The target is a core-binding (CB) domain-containing protein from Arthrobacter sp. U41.

Target sequence: MGQTKSVRAGTYIDPKSAAGMTVAALYELWIDRIKSVGASGRRAATPKTIQGYEWLYARLIKPYWQDYPLSTVTYAGVARWTQNMKGVAGSTASSDTRARASKQLSRMLDHAVGLKVLGVNPAKDSAGGT

Starting binder: GEDEEDPDEDAEATMRLMKRWARELVSAYPKAVMKEYGFSKRKAKGVLRRVVRNAMKTGEPSDKSIERLIRIHAADAIGREDVDDDADDLQ

Predicted starting complex, target first:
């Protein structure tokens, strides 16, 4: 019945789930891909690489973004989050920390574009993110 | 192209951030723990090292989780003798 769909991609997203997909749900799809075939699709990521992505999500992305529908993620929103990001005990997050966190969020959003649940990556294109 | 960064280089960069986060946490929170619980500096840092280990193991390094874990591990440490964790620091 649905065999002409998703056979090449190996992933099928229920249209109702795609319409309301949150950043948390996208993260689970993204991290599962990292664990199975890696970012490039050639080999599974090492345990250390996976640990790093999990930590960065749980520490920096999840507390802010987890309940946001993808449709509500905007270029300006990502910029504000990055600019206001806090470090330990309310300190200012380092520029390296902010860059790594925003890069991971952008990679997750690229994956959403590849899955066809998002038309453009809003973190990369201020004109397309409206 | 920049979406294809080498995963091992990502891991190295993120591990550096994780280590810095852990060190900053153990440095920033001991004063509050010492004041609230009457712990020595060594005991307070020992509590924070246990908090970091637990947060890493359970995947819960958010500020909210850290604050909760501090209360749990500090309460568990009440009445216990100071342990020389700093003296055996091979971490």
């Amino acid at each position: 019945m649905g065999q002409t769909k998703s056979v090449r991609a190996g992933t099928y997203i229920d249209p109702k789930s795609a319409a309301g997909m949150t950043v948390a749900a996208l993260y689970e799809l993204w991290i599962d891909r990292i664990k199975s075939v890696g970012a490039s699709g050639r080999r599974a990521a090492t345990p250390k690489t996976i640990q790093g992505y999990e930590w960065l999500y749980a520490r920096l992305i999840k507390p802010y973004w987890q309940d946001y529908p993808l449709s509500t993620v905007t270029y300006a929103g990502v910029a504000r989050w990055t600019q206001n990001m806090k470090g330990v005990a309310g300190s200012t997050a380092s520029s390296d920390t902010r860059a790594r966190a925003s890069k991971q969020l952008s990679r997750m959003l690229d994956h959403a574009v590849g899955l066809k649940v998002l038309g453009v990556n809003p973190a990369k294109d201020s004109a397309g993110g409206t | 192209g920049e979406d294809e960064e080498d995963p091992d280089e990502d891991a190295e960069a993120t591990m550096r951030l994780m280590k810095r986060w852990a060190r900053e946490l153990v440095s920033a929170y001991p004063k509050a723990v010492m004041k609230e619980y009457g712990f020595s500096k060594r005991k307070a840092k020992g509590v924070l090292r246990r908090v970091v280990r637990n947060a890493m193991k359970t995947g819960e390094p958010s500020d909210k989780s850290i604050e909760r874990l501090i209360r749990i591990h500090a309460a568990d440490a009440i009445g216990r003798e100071d342990v020389d964790d700093d003296a055996d620091d091979l971490q």

All the structures and outcomes here are model predictions, and none has been tested by experiment.

We begin with P61D and S62I, in a binder loop. Computed binding goes down sharply. Pro61 in the starting design, our reference, rests against the target's Trp55, Ala58 and Arg59, with a backbone hydrogen bond to Arg59; Ser62 only grazes the target. The variant has no reliable placement, perhaps because the loop needs proline's rigidity.

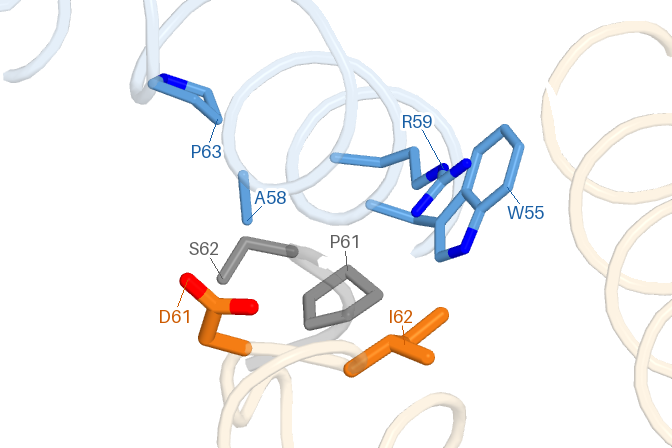
P61D and S62I, laid onto the earlier pose by target Trp55, Ala58, Arg59 and Pro63, with old side chains gray, new ones orange and target residues blue. These views use one predicted model apiece and draw its polar contacts as dashes; the text follows the consensus of the predictions, so the two can differ.

The next trial pairs W21L with P61I. Again, computed binding falls a long way. Trp21, on the binder's first helix, shares the target's Trp55 and Arg59 with Pro61. Both replacements are hydrophobic, yet no convincing complex emerges, which suggests that shape matters here as well as greasiness.

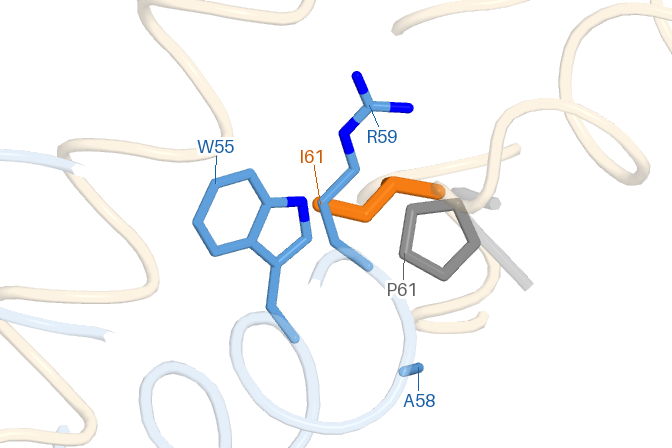
P61I, laid onto the earlier pose beside target Trp55, Ala58 and Arg59.

With E24L and P61R, computed binding goes far down. The reference's Glu24, on the first helix, lies against target Val88. Arginine at binder position 61 would bring positive charge toward target Arg59, but the placement is too uncertain to confirm any repulsion.

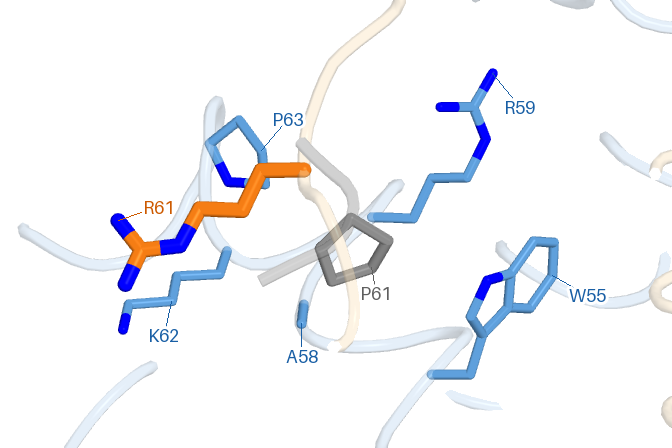
P61R near target Trp55, Ala58, Arg59, Lys62 and Pro63.

Now take R20A and E24N, both on the first helix. Computed binding holds about steady. Neither arginine nor alanine at binder position 20 makes a lasting contact here, and Asn24 meets target Val88 as glutamate does. That contact apparently needs no negative charge. We keep the starting design.

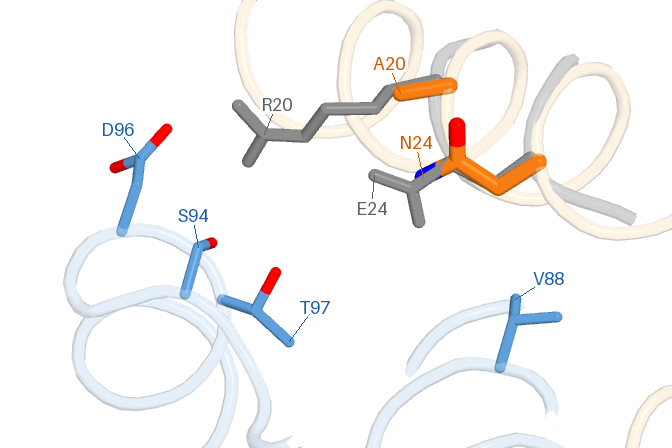
E24N and R20A with target Val88, Ser94, Asp96 and Thr97.

W21Y together with P61E sends computed binding down. The binder's Tyr21 keeps target Trp55 and Arg59 and adds Val88, while Glu61 preserves proline's contacts, backbone hydrogen bond included. Farther off, binder Glu5 loses its salt bridge to target Arg100. The local contacts do not explain the decline.

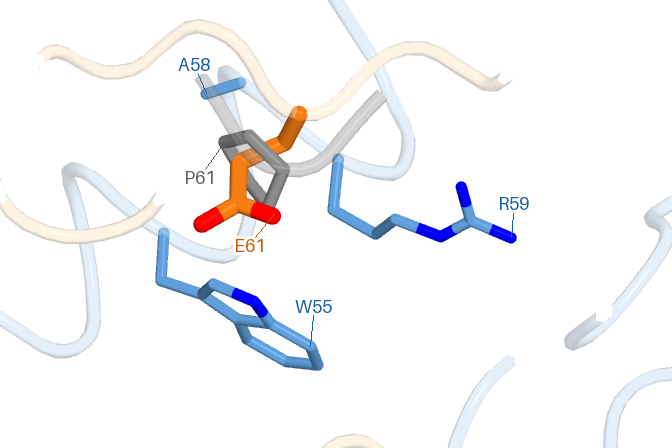
P61E beside target Trp55, Ala58 and Arg59.

Next come E2D and D10K, and computed binding drops. Binder position 2, in the opening loop, makes no steady contact either way. Asp10, on the first helix, hydrogen-bonds to target Tyr53 and forms salt bridges with Arg100 and Arg107. Lysine gives these up and sets a like charge near Arg107, making the charge reversal the likelier cause.

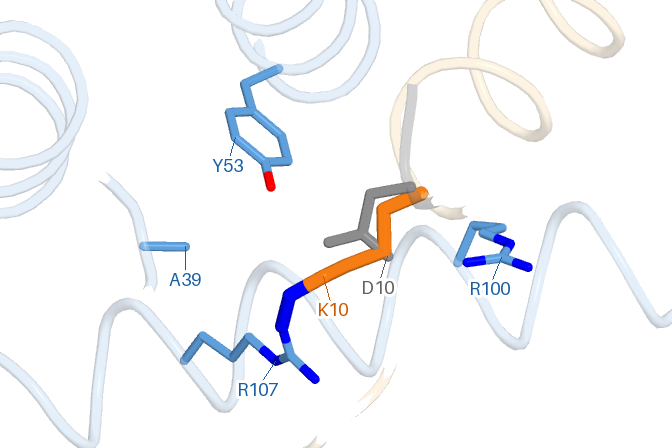
D10K with target Ala39, Tyr53, Arg100 and Arg107.

When D10E is combined with W21D, computed binding goes down steeply. The binder shifts, and its Glu10 retains only the salt bridge to target Arg107. Asp21 gains a salt bridge to target Arg59 and still touches Trp55, but a small charged group is probably a poor substitute for a broad aromatic ring.

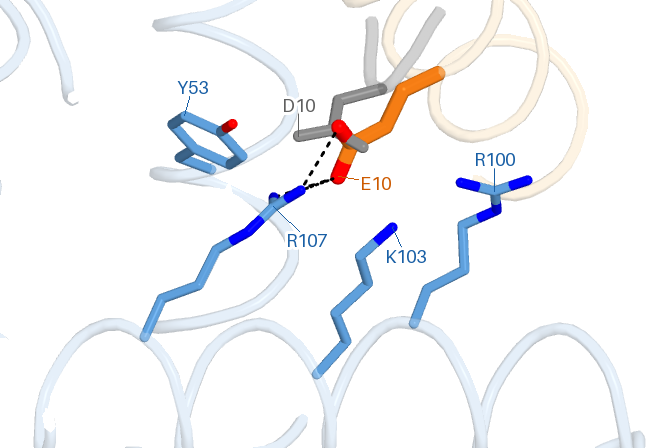
D10E with target Tyr53, Arg100, Lys103 and Arg107.

Our next edits are P7E, on the first helix, and D63N, on the third. Computed binding goes up. Where binder Pro7 just brushes target Thr49, glutamate settles against it and hydrogen-bonds to the backbone of Ala39. Binder Asn63 trades aspartate's salt bridge with target Arg59 for hydrogen bonds to Arg59 and the Gly87 backbone; an amide can donate as well as accept.

Elsewhere, binder Glu5 loses its salt bridges, while Asp10 gains one to target Lys103. We cannot divide the credit between the edits, and both go into the new reference.

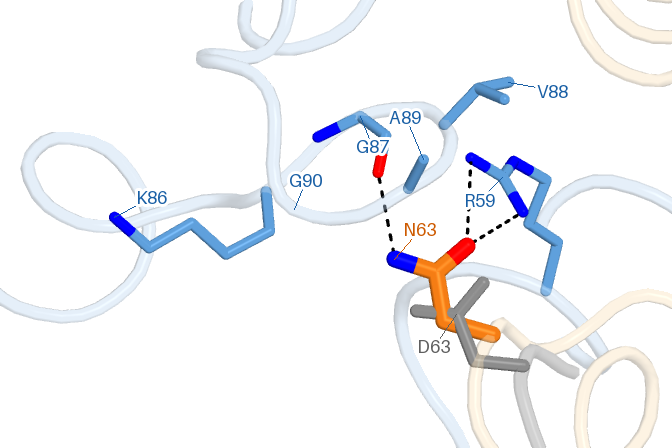
D63N with target Arg59 and the stretch from Lys86 to Gly90.

On that reference we try A11K and E24F. The result is a large drop in computed binding, with no dependable pose. Binder Ala11, on the first helix, sits against target Thr49, where lysine may be too long and would approach the target's Lys48. Phenylalanine also adds bulk where Glu24 meets target Val88, so either edit could be responsible.

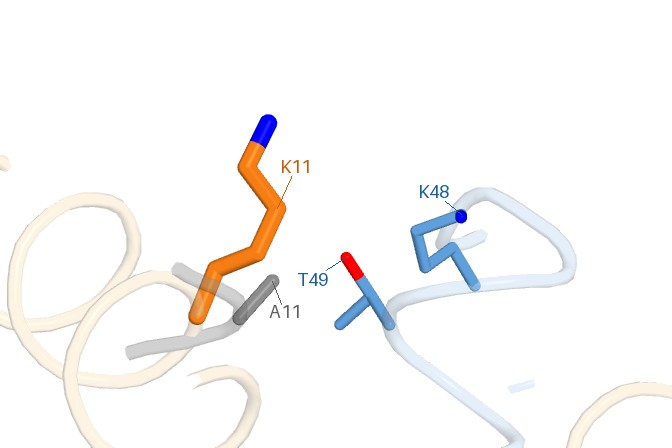
A11K beside target Lys48 and Thr49.

E7D with E24Y also takes computed binding far down. The binder's shorter Asp7 loses the hydrogen bond to target Ala39 and the contact with Thr49. Tyr24 still meets target Val88, but nearby binder Arg20 loses the hydrogen bond it makes to target Ser94 in this reference. Lost reach and added bulk are both plausible causes.

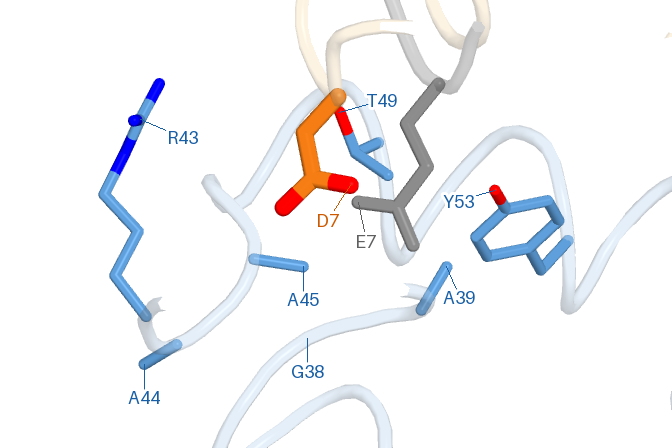
E7D among target Gly38, Ala39, Ala45, Thr49 and Tyr53.

Now we pair D10E with W21R, and computed binding falls heavily. The reference's Asp10 bridges to target Arg100, Lys103 and Arg107, and glutamate preserves its charge. Arginine at binder position 21, however, replaces the ring beside target Arg59 with a like charge. That seems more disruptive, though the model offers no trustworthy pose to check.

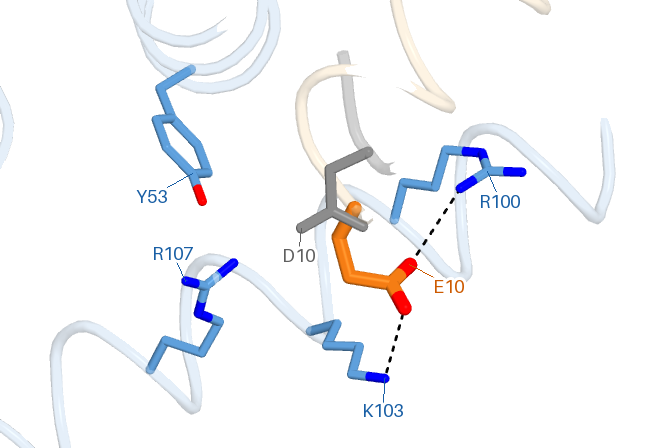
D10E near target Tyr53, Arg100, Lys103 and Arg107.

For T14Q and N63T, computed binding is down by a wide margin. Binder Thr14, on the first helix, nestles against target Gly52, Trp55 and Leu56. The longer glutamine exchanges Trp55 for Tyr53, and the binder shifts, possibly for lack of room. Meanwhile, binder Thr63 loses asparagine's hydrogen bonds to target Arg59 and Gly87.

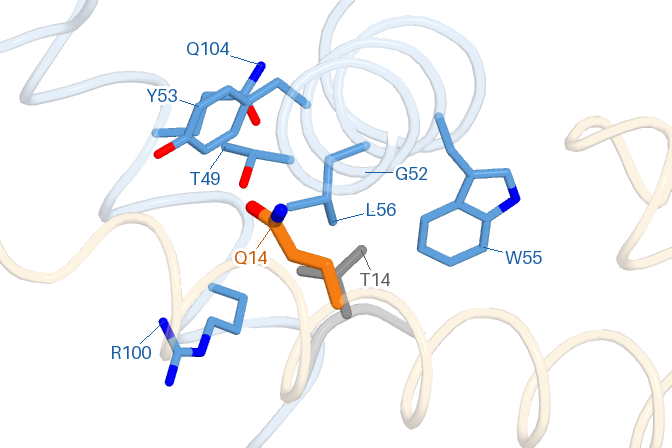
T14Q with target Gly52, Tyr53, Trp55, Leu56 and their neighbors.

L25F and A28V enlarge side chains late in the first helix. Computed binding goes down markedly. Binder Phe25 touches target Val88 as leucine does, and Val28 presses on it where alanine hardly reaches. Binder Met18 loses target Gln51. Crowding is possible, but these contacts leave so large a drop unexplained.

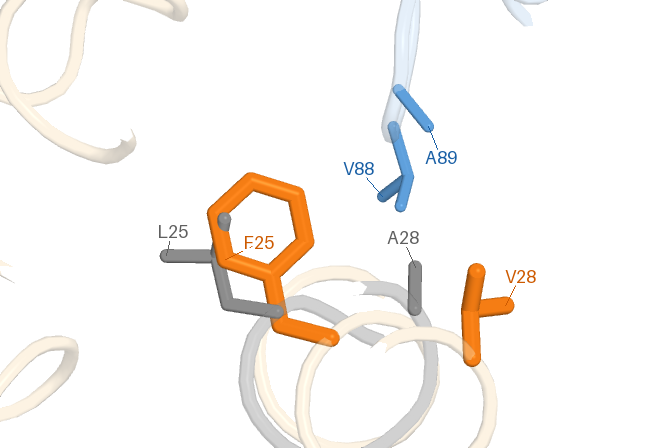
A28V and L25F beside target Val88 and Ala89.

The trial with M18W and W21Q brings computed binding a long way down. In the reference's first helix, Met18 lies on target Gln51 and Trp55, and Trp21 covers Trp55 and Arg59. The variant cannot be placed with confidence, so a tryptophan one turn earlier apparently does not make up for the one removed.

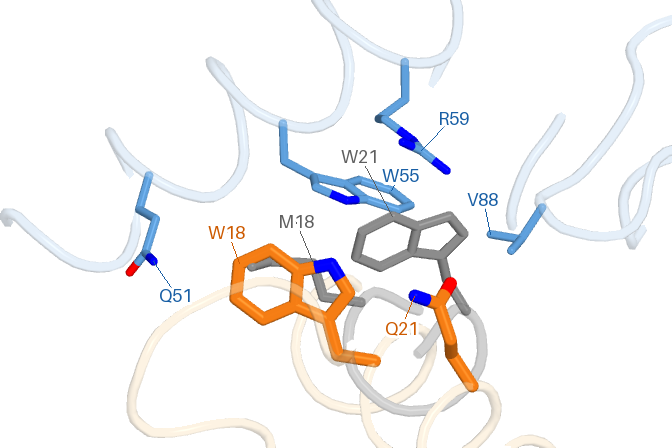
M18W and W21Q with target Gln51, Trp55, Arg59 and Val88.

We turn to D10E with M15H, and computed binding goes up. Binder Glu10 gives up the salt bridges to target Arg100 and Lys103, keeps Arg107, and lies against Tyr53 with a hydrogen bond. On the same helix, Met15 simply leans on target Lys48; histidine's polar ring adds a hydrogen bond to that residue's backbone and contact with Gln51. Binder Glu7 now hydrogen-bonds to target Thr49 and the Thr46 backbone.

Neither edit is isolated, and both are carried into the reference. This does suggest that the earlier losses with D10E owe more to replacing Trp21.

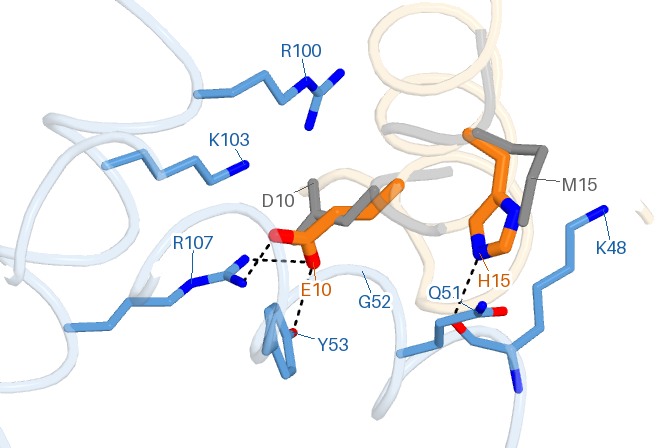
D10E and M15H with target Lys48, Gln51, Tyr53, Arg100, Lys103 and Arg107.

With E24M and N63D, computed binding goes down. Binder Met24 keeps the contact with target Val88, but Leu25 loses it, and Arg20 lets go of target Ser94 and Asp96. Binder Asp63 restores the salt bridge to target Arg59 while losing the Gly87 hydrogen bond. That fits a preference for asparagine, although Met24 may contribute.

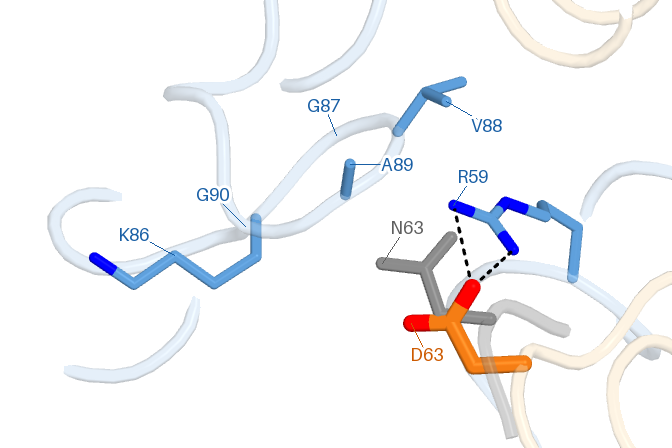
N63D with target Arg59 and the stretch from Lys86 to Gly90.

E7P and K41E leave computed binding essentially level. Binder position 41, on the second helix, stays clear of the target. Pro7 loses glutamate's hydrogen bonds to target Thr46 and Thr49, while binder Glu10 gains a salt bridge to target Arg100, perhaps compensating. Glu7 therefore looks dispensable in this setting, but the reference stays unchanged.

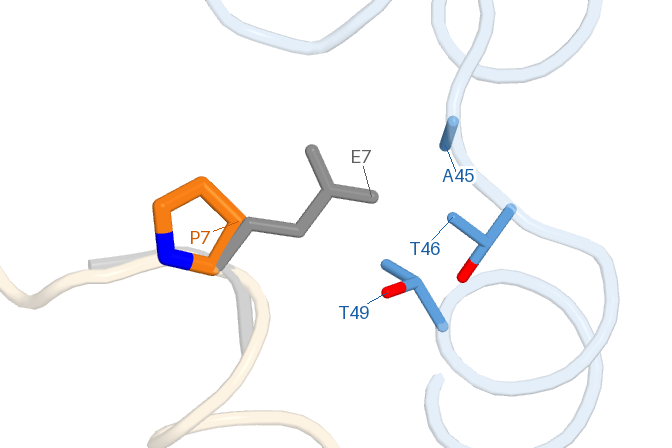
E7P beside target Ala45, Thr46 and Thr49.

The best design overall carries P7E, D10E, M15H and D63N. Its computed binding is far above that of the start, and its interface is predicted with confidence.

Final binder: GEDEEDEDEEAEATHRLMKRWARELVSAYPKAVMKEYGFSKRKAKGVLRRVVRNAMKTGEPSNKSIERLIRIHAADAIGREDVDDDADDLQ

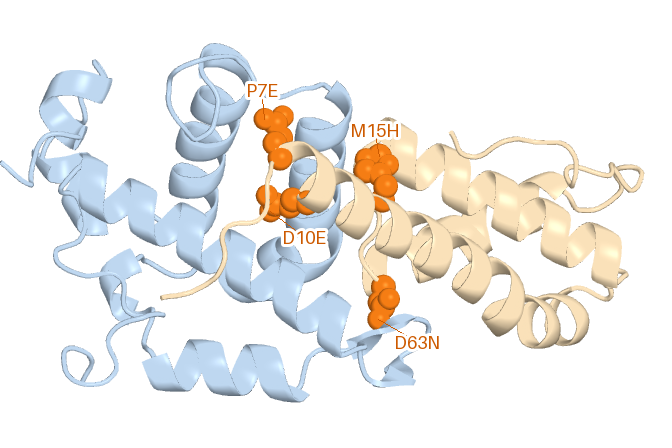
The whole final complex, with the target pale blue, the binder pale orange and side chains that differ from the start as orange spheres.

So what does this target want? The predictions favor a hydrophobic center around its Trp55, supplied by the binder's Leu17, Met18, Trp21, Met56 and Pro61. Every variant replacing Trp21 or Pro61 lowers computed binding, though always alongside another edit. Compact side chains appear to suit binder positions 11 and 14, facing target Thr49 and Gly52.

Around that center, the predictions favor an acid at binder position 10, facing target Arg107 and Tyr53, with Glu5 meeting target Arg100 and Lys103. They also favor side chains that hydrogen-bond to the target's backbone: His15 to Lys48, and Asn63 to Gly87. Binder position 7 accommodates glutamate or proline.

On the same predicted evidence, avoid positive charge facing the target's arginines and lysines, and avoid larger hydrophobic side chains at binder positions 24, 25 and 28, where touching target Val88 does not by itself bring a gain.